Editing a minibinder against a phosphoribosyltransferase domain-containing protein

The target is a phosphoribosyltransferase domain-containing protein from a Chloroflexota bacterium. Its binding site lies along a helix that presents aromatic and aliphatic side chains toward one end and polar ones toward the other, bordered by loops and a strand.

Target sequence, possibly one domain of the protein: MTTMLPETPPFADRKEAGRQLARLLSYMSGREDLVVVGLAPAAIPVAAEVAEVLEAPLDVLVVRPLIVPGPSQISIGAVTSGGIRSIDEPLVARMRLPAWAAGFLAAIESSEAAQTEHRLREGRSRSSLGDRRVVIVDDGLASSNELKAAVAEVRLRWPARIFLASPVLAAGIALDLRTQGVETDCLYEDEIERRGAAPFWYSDPALPTFSEVRRTLEQARRRSCPQWAAPIALLA

Starting minibinder, 81 residues: MKTYEEQRRELEEFLSQYVDEEEAREILDEFSPEEIRELYEEFLSAEERRERRDEDDEDHDFFALRTFYQAAFAIILRRGR

The predicted pose of the binder on its target:
Amino acid sequence: MTTMLPETPPFADRKEAGRQLARLLSYMSGREDLVVVGLAPAAIPVAAEVAEVLEAPLDVLVVRPLIVPGPSQISIGAVTSGGIRSIDEPLVARMRLPAWAAGFLAAIESSEAAQTEHRLREGRSRSSLGDRRVVIVDDGLASSNELKAAVAEVRLRWPARIFLASPVLAAGIALDLRTQGVETDCLYEDEIERRGAAPFWYSDPALPTFSEVRRTLEQARRRSCPQWAAPIALLA
Amino acid sequence: MKTYEEQRRELEEFLSQYVDEEEAREILDEFSPEEIRELYEEFLSAEERRERRDEDDEDHDFFALRTFYQAAFAIILRRGR
């Protein structure tokens, strides 16, 4: 864990951050009860590197913030592709939003999250998380609301343990997650929380394209198909 | 030019791809006929841009949805709520 903030972007891109994060997590490698869950789409390049080093299956979870349109870009919660809807009701009240408005935003964003996951899965089932060590991987830029929603969804799927791994994690978020029984790992712990912008952490902050995310997932799936279970065409 | 009822029906059908029919109706019930026309015009503009881009780009479906809720929230915030 690093308590000092970097002077320049510490990572060239998400893939490089993933390689560094994977080295930090290598003590977990070889366990057969691991599953890596990348927060899609942005964190999939990070999560793929982690899954490769840990020799673990890679799965996805889509999490979307509930951003009220306007100049402030205020988040009032988050939703997941698995059905979690987490609304900051005290904030909604302080903003004097109509009661239905938060529900509307949650409904629309939940539908977008579900459709995104559906497209990324290309017909494949979700990984079983029951009794497993689940490593949730972020790219460092998800908000507290998004990380909490991801944890809530994974917890509903009965894991043995939950880890949250990220190149960067705000100190307050890390503490909060740990008090909830989530183990946290990060390369940088951001004490001030003033540097949420991608260009501060990444020299190349470009998000992965949908095509790149699909390709990355397919490559991870091939790794998870041992030779004894290889397609019949290869064995014949 | 389409009537209010035609505009509302098309918006209901659009929203029903993402929320159930009861939720779609409840959302639209909060807007005046003038506001429904505004929402409908934003929806048409988004659909015209989608048609000009590329039919195979899966991200275009989310564009119309984002345009719709941004317009809806702009109306809500303009009311001073």
């Amino acid at each position: 864990m690093t308590t000092m903030l970097p002077e320049t972007p510490p990572f060239a891109d998400r893939k490089e951050a993933g390689r560094q994060l994977a080295r930090l997590l290598s003590y977990m490698s070889g366990r057969e009860d691991l599953v890596v869950v990348g927060l899609a789409p942005a964190a999939i390049p990070v999560a793929a590197e982690v899954a490769e080093v840990l020799e673990a299956p890679l799965d996805v979870l889509v999490v979307r913030p509930l951003i009220v349109p306007g100049p402030s870009q205020i988040s009032i919660g988050a939703v997941t592709s698995g059905g979690i809807r987490s609304i900051d009701e005290p904030l909604v009240a302080r903003m004097r939003l109509p009661a239905w408005a938060a529900g509307f935003l949650a409904a629309i964003e939940s539908s977008e999250a579900a459709q995104t996951e559906h497209r990324l899965r290309e017909g494949r089932s979700r990984s079983s998380l029951g009794d497993r060590r689940v490593v949730i991987v972020d790219d460092g830029l998800a908000s507290s609301n998004e990380l909490k929603a991801a944890v809530a969804e994974v917890r509903l799927r009965w894991p043995a343990r939950i880890f949250l791994a990220s190149p960067v994690l705000a100190a307050g978020i890390a503490l909060d997650l740990r008090t909830q029984g989530v183990e946290t790992d990060c390369l940088y712990e951001d004490e001030i929380e003033r540097r949420g912008a991608a260009p501060f952490w990444y020299s190349d902050p470009a998000l992965p394209t949908f095509s790149e995310v699909r390709r990355t997932l397919e490559q991870a799936r091939r790794r998870s198909c041992p030779q004894w279970a290889a397609p019949i065409a290869l064995l014949a | 030019m389409k009537t209010y009822e035609e505009q509302r029906r098309e918006l209901e059908e659009f929203l029903s791809q993402y929320v159930d029919e009861e939720e779609a109706r409840e959302i639209l019930d909060e807007f005046s006929p003038e506001e429904i026309r505004e929402l409908y015009e934003e929806f048409l503009s988004a659909e015209e841009r989608r048609e000009r881009r590329d039919e195979d780009d899966e991200d275009h479906d989310f564009f119309a949805l984002r345009t719709f809720y941004q317009a809806a929230f702009a109306i809500i915030l303009r009311r001073g709520r």

Helix 4 of the binder supplies most of the starting interface, while helix 2 meets the target's W100 and F104. All structures and binding outcomes here come from computation, and none has been measured. Each design edits the best one so far, called the incumbent, and is compared with it.

The first design combines E30V and F62L. Binder E30, in helix 2, rests against target W100 and hydrogen bonds to it; F62, in helix 4, touches target E112 and Q115. When the pair is modeled, the complex is destabilized, and the starting design stays. No reliable pose emerges. Valine cannot make the side-chain hydrogen bond, which may matter, but the two edits are not separated.

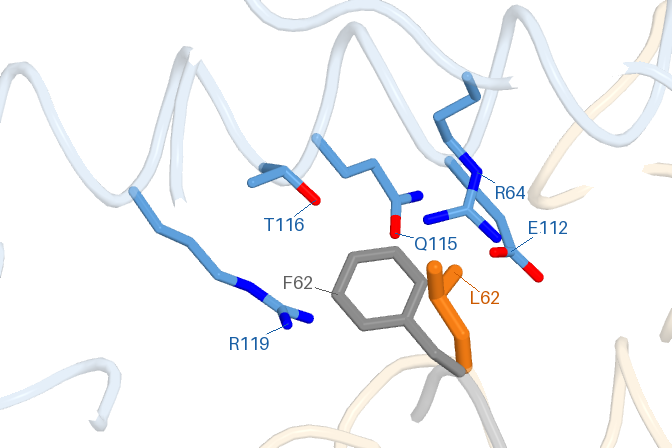
F62L on the earlier pose, with the old side chain gray, the new one orange, and target residues including E112 and Q115 blue. Throughout, dashed lines are the polar contacts of just the one model drawn; the discussion ignores those that don't recur across predictions.

The next design carries V19F and E23L. Binder V19, in a loop, only grazes target A107, and E23, in helix 2, has no lasting contact. As far as predicted binding goes, the pair is neutral and is set aside. F19 reaches target F104, L23 brushes W100, and binder E30 gains contact with P98. Added contact evidently need not mean a better design.

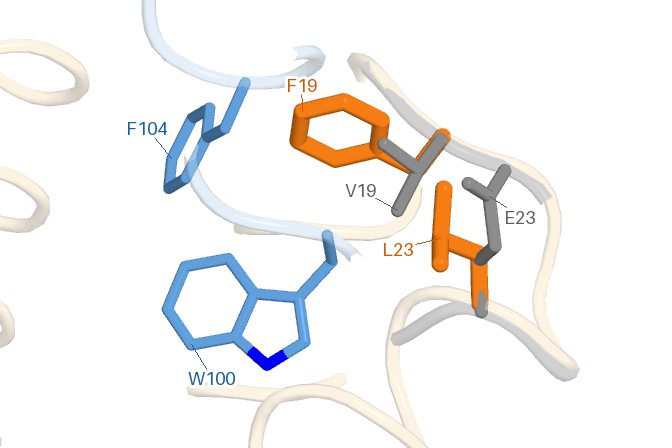
V19F and E23L near target W100 and F104, with the old binder laid onto the new pose.

E58D is now paired with F62L. The binder's loop residue E58 lies against target R119 and forms a salt bridge with R214, while F62 meets E112 and Q115. As a result of these edits, predicted affinity holds, and the incumbent remains. The shorter D58 has no steady partner, L62 keeps only E112, and binder Y69 loses its hydrogen bond to target E109. These lost contacts appear to contribute little.

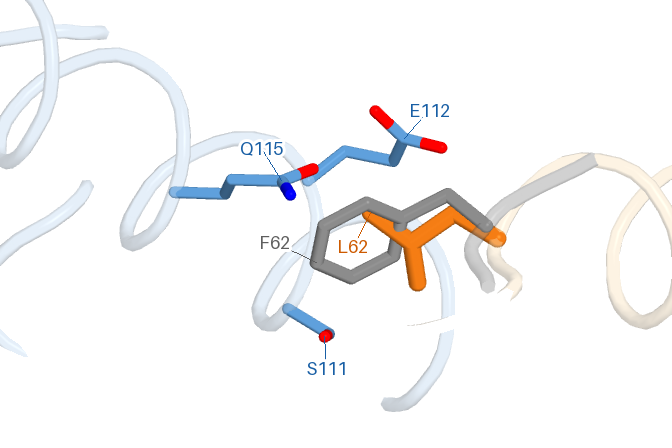
F62L beside target S111, E112 and Q115, with the old binder laid onto the new pose.

Another design joins F62L to F73L. Both sit in binder helix 4, F62 against target E112 and Q115, and F73 against V68, P69, A101 and L105. The pair is predicted to make the binder neither tighter nor looser and is not kept. L62 retains E112, L73 retains only P69, and binder L65 gains target F104. Neither of the replaced rings seems essential.

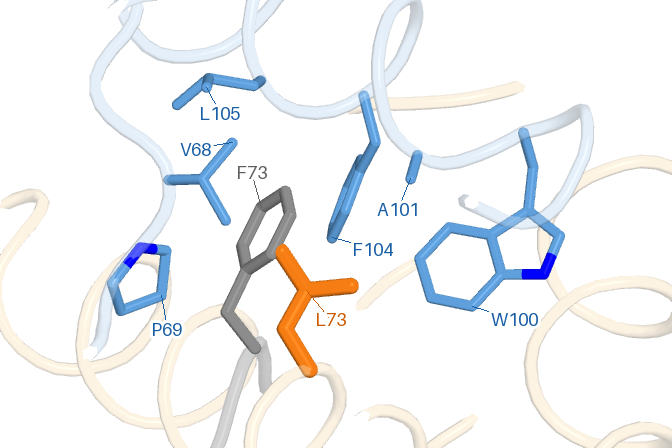
F73L among target V68, P69, A101 and L105.

E30M and R66I remove two binder charges. E30 hydrogen bonds to target W100; R66, in helix 4, forms a salt bridge with target E112 but lies near the like-charged R64. In the model, the complex is destabilized, so the edits are dropped. The pose is uncertain. Losing the polar interactions may outweigh any relief of repulsion, though neither edit can be blamed alone.

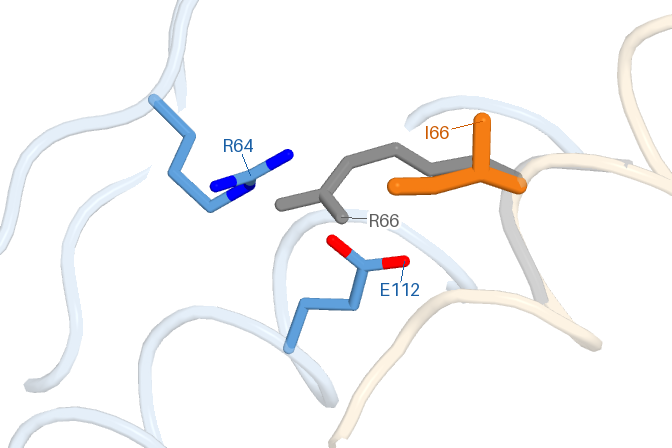
R66I on the earlier pose, near target R64 and E112.

E30D alone shortens the binder side chain that meets target W100 by one methylene group. For predicted binding, the edit is beneficial, and this design becomes the incumbent. D30 keeps the hydrogen bond, and the pose shifts: binder D61 gains a hydrogen bond to target Q115 and L65 reaches F104, while Y69 loses its bond to E109 and F73 leaves L105. A shorter link to the tryptophan may seat the whole binder better.

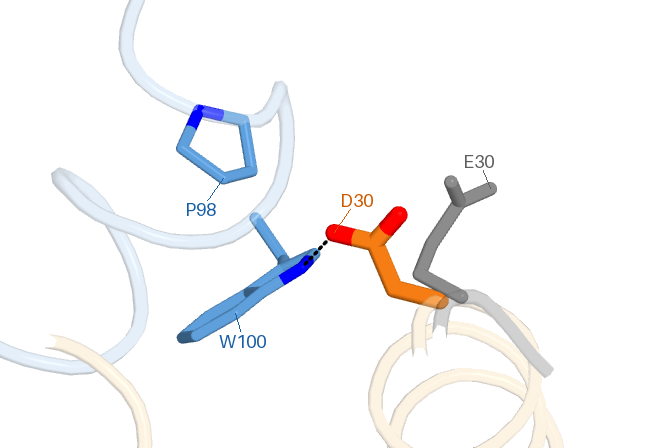
E30D beside target P98 and W100, with the old binder laid onto the new pose.

With D30 in place, R66Y and I76P alter helix 4. Binder R66 now forms salt bridges with target E109 and E112, and I76 lies against P98 and W100. As a result of the pair, computed affinity decreases, and the incumbent stands. Y66 hydrogen bonds to target R64 and E109 and touches I108, while P76 keeps only P98. The lost salt bridges, the lost W100 contact or proline's tendency to disrupt helices could each be responsible.

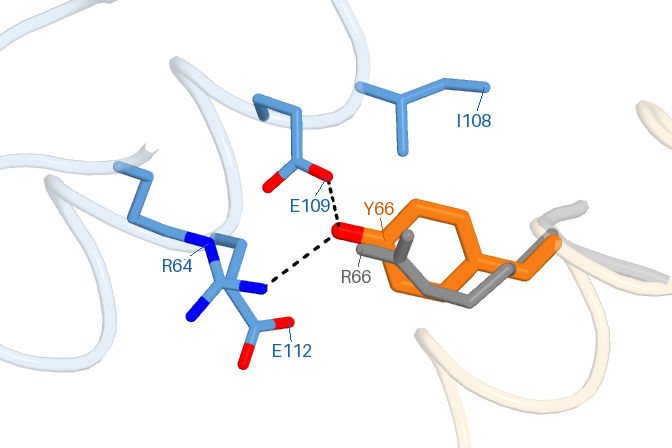
R66Y among target R64, I108, E109 and E112.

Q70Y and I76L also fall in helix 4, where binder Q70 touches target P69 and I76 touches P98 and W100. The pair is expected to make a far looser binder than the incumbent and is discarded. Both new side chains keep the same partners, so the contacts do not explain the loss.

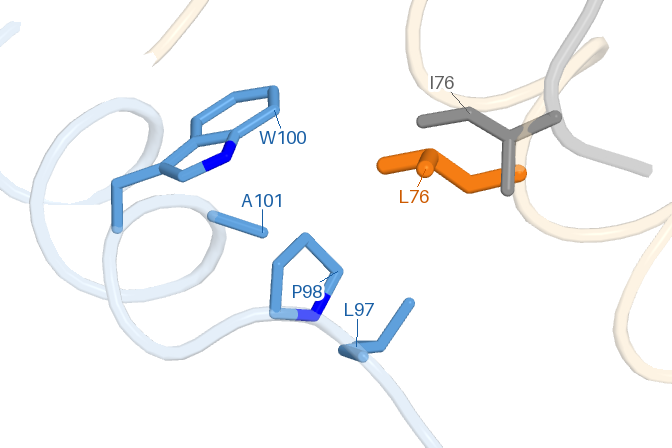
I76L near target L97, P98, W100 and A101.

I27F enlarges a residue of binder helix 2 that rests on target W100 and F104. When it is modeled, the complex is destabilized, and isoleucine stays. F27 keeps both partners, but binder L65 and F68 lose target F104 and F73 loses L97, although E58 gains F210. In these surroundings, the new ring may crowd its neighbors away from F104.

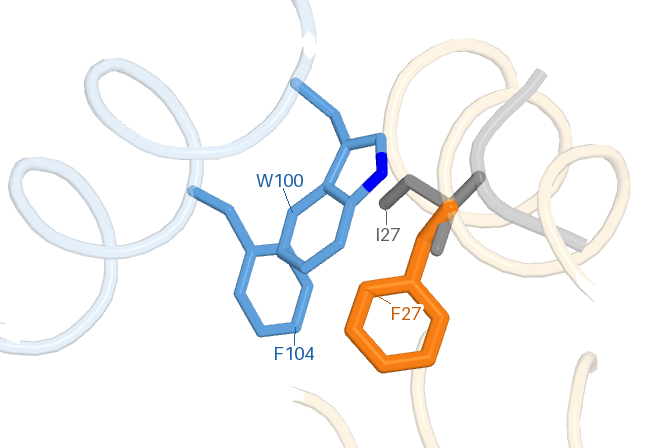
I27F against target W100 and F104.

F68L and F73L trim two rings from binder helix 4. F68 touches target F104, and F73 touches V68, P69, L97 and A101. As far as modeled binding goes, the pair is beneficial, and both edits join D30 in the incumbent. L68 has no steady contact, L73 meets target P98, and binder V19 loses its packing against F104. Meanwhile binder A72 reaches W100, and Y69 settles against A101, hydrogen bonding to its backbone. Less bulk may let the helix fit more closely, though the credit cannot be divided.

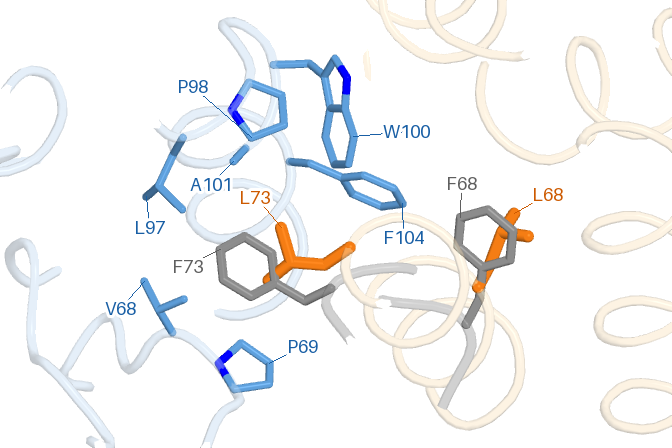
F68L and F73L with target residues including P69, P98, W100 and F104.

I27G removes the binder side chain that spans target W100 and F104. As a result, predicted affinity decreases sharply, and the edit is rejected. No dependable pose is found. Glycine probably leaves a gap beside the two rings, and its flexibility may also weaken helix 2.

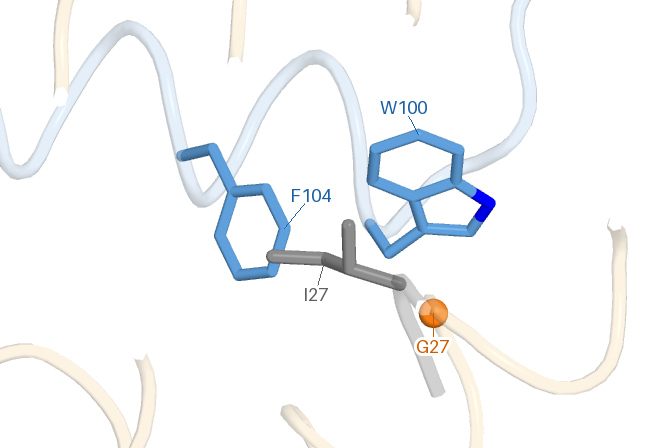
I27G beside target W100 and F104.

I27F returns together with Y69H. Binder I27 contacts target W100 and F104; Y69, in helix 4, touches both of these as well as P69, A101, L105 and I108. The prediction is a far looser binder, leaving the incumbent in place. The design cannot be positioned with confidence. A smaller, more polar histidine may suit this hydrophobic patch poorly, but the pair does not isolate it.

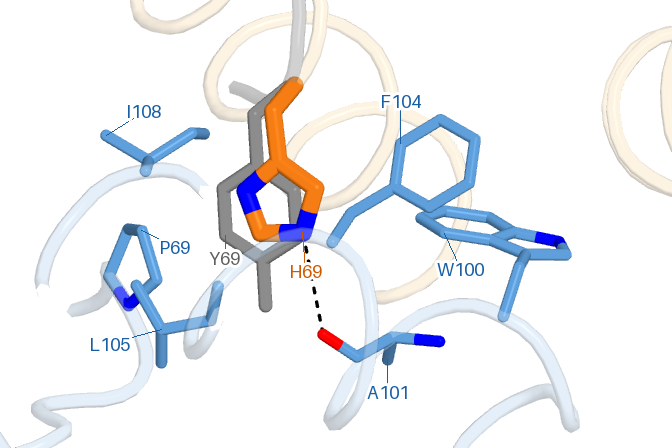
Y69H among target P69, W100, A101, F104, L105 and I108.

V19M and G80R edit two peripheral binder positions. V19, in its loop, just brushes target A107, and G80, at the end of helix 4, has no stable contact. When the pair is modeled, the complex is greatly stabilized, and both edits enter the incumbent. M19 lies against target F104, R80 rests along R96 and hydrogen bonds to its backbone, and binder L73 gains W100. The long, flexible side chains plausibly extend the interface to surfaces their predecessors could not hold, though either edit might supply most of the gain.

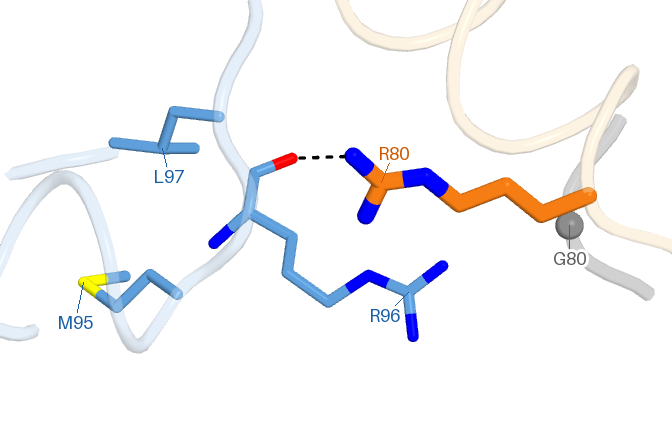
G80R near target M95, R96 and L97.

F62L is now made alone, where the binder's ring touches target S111, E112 and Q115. For computed binding, the edit is neutral, and F62 is retained. L62 keeps S111 and E112, so the Q115 contact seems dispensable. This tolerance points toward E30V as the cause of the first design's loss, although the background has since changed.

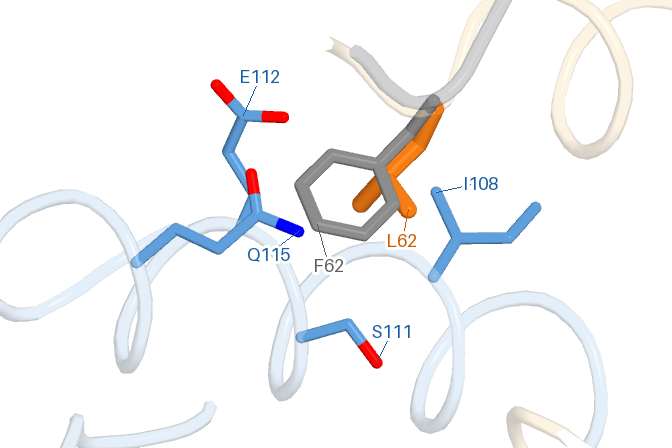
F62L beside target I108, S111, E112 and Q115.

Y69L replaces the binder tyrosine that covers the target's hydrophobic patch and bonds to the A101 backbone. As a result, predicted affinity decreases, and tyrosine stays. L69 still touches target P69, F104, L105 and I108 but gives up W100 and A101, and binder D30 no longer packs against W100. Leucine seems to supply the hydrophobic character without the reach or the hydroxyl group.

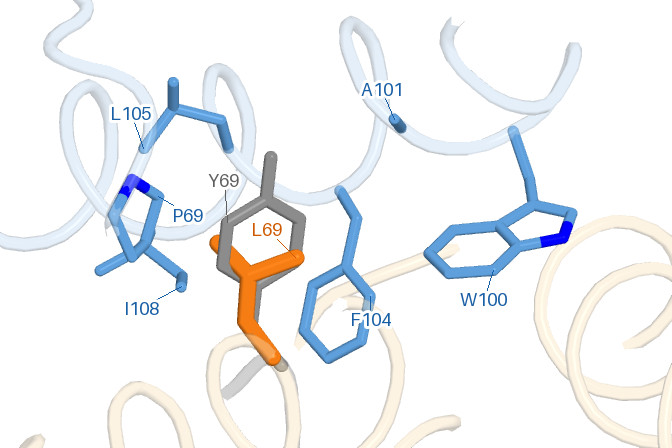
Y69L among target P69, W100, A101, F104, L105 and I108.

Y69H is next combined with A72G. Binder Y69 spans the same patch, and A72, one helical turn along, touches target W100. The pair is predicted to give a much looser binder and is not adopted. H69 preserves the backbone hydrogen bond but loses packing with target W100 and A101, while G72 scarcely reaches W100. The bond alone thus appears insufficient; poorer coverage of the tryptophan and a more flexible helix may both contribute.

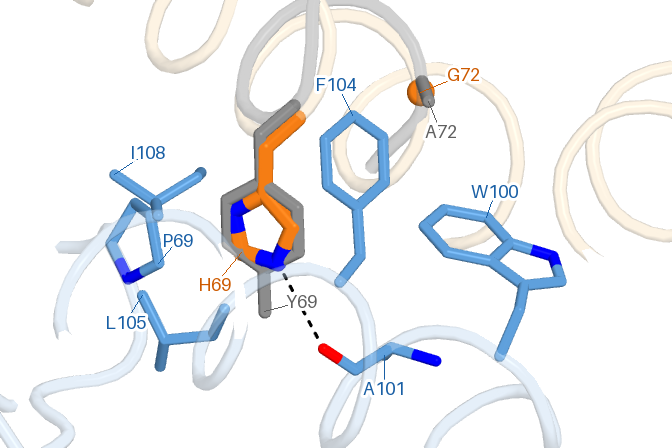
Y69H and A72G with target residues including W100, A101 and F104.

I27F is tried alone on the present incumbent, where binder I27 still meets target W100 and F104. When it is modeled, the complex is essentially unaffected, and isoleucine is kept. F27 holds both partners and binder M19 gains A107, while L73 and R80 lose packing with P98 and R96, respectively. The same edit was unfavorable earlier. Perhaps F68L has made room for the ring, although other positions have changed too.

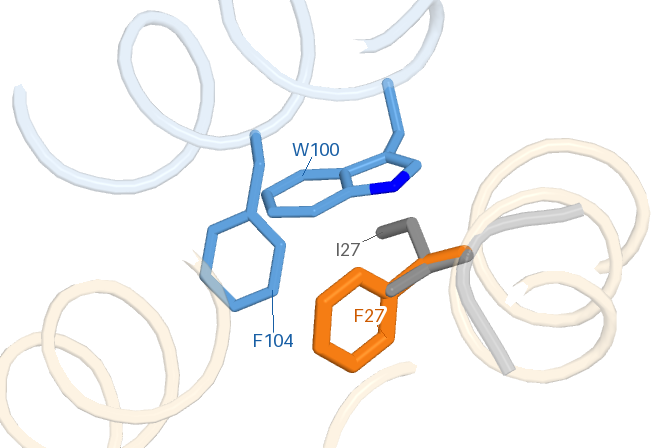
I27F next to target W100 and F104.

A72F puts a large ring where the binder's methyl group meets target W100. As far as predicted binding goes, it is strongly detrimental, and the incumbent stands. F72 touches both W100 and F104, but binder L73 loses target P98 and W100. The ring probably props helix 4 away from a surface that alanine lets it approach.

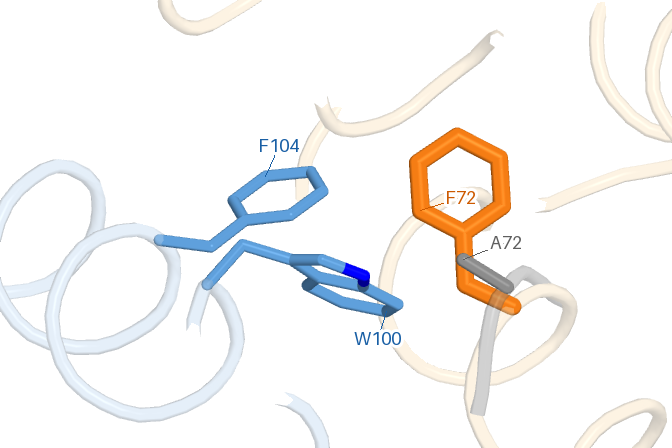
A72F against target W100 and F104.

The best design overall carries V19M, E30D, F68L, F73L and G80R. It is predicted to bind far better than the start, and its interface is modeled with confidence.

Final sequence: MKTYEEQRRELEEFLSQYMDEEEAREILDDFSPEEIRELYEEFLSAEERRERRDEDDEDHDFFALRTLYQAALAIILRRRR

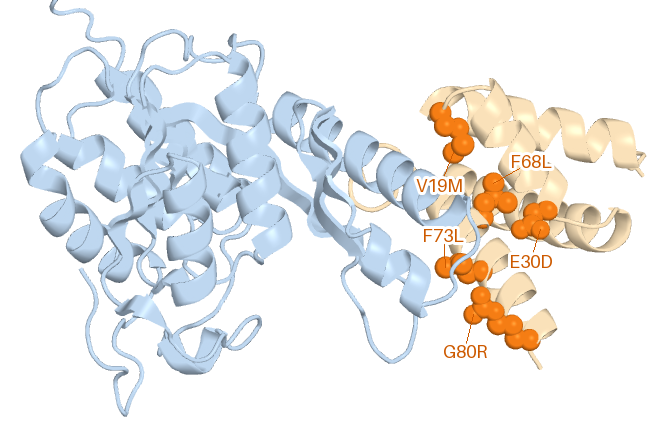
The final complex, with the target pale blue, the binder pale orange, and side chains that differ from the start as orange spheres.

The predictions favor a binder that fits closely around the target's W100 and F104. Binder position 27 needs a hydrophobic side chain, with isoleucine more dependable than phenylalanine. Position 69 does best with tyrosine, which combines broad packing with a hydrogen bond to the target's A101 backbone, and position 72 with a small alanine. At position 30, aspartate is the preferred hydrogen-bond partner for W100. Leucines at 68 and 73 are favored as a pair, as are M19 and R80, which reach target F104 and R96.

Toward the polar end of the site, binder positions 58 and 62 tolerate the smaller residues tried. R66, Q70 and I76 are safest left alone, though the evidence comes only from paired edits. The predictions argue against glycine in the helices facing W100, bulk at position 72, and leucine or histidine at 69, and, less directly, against a nonpolar residue at 30.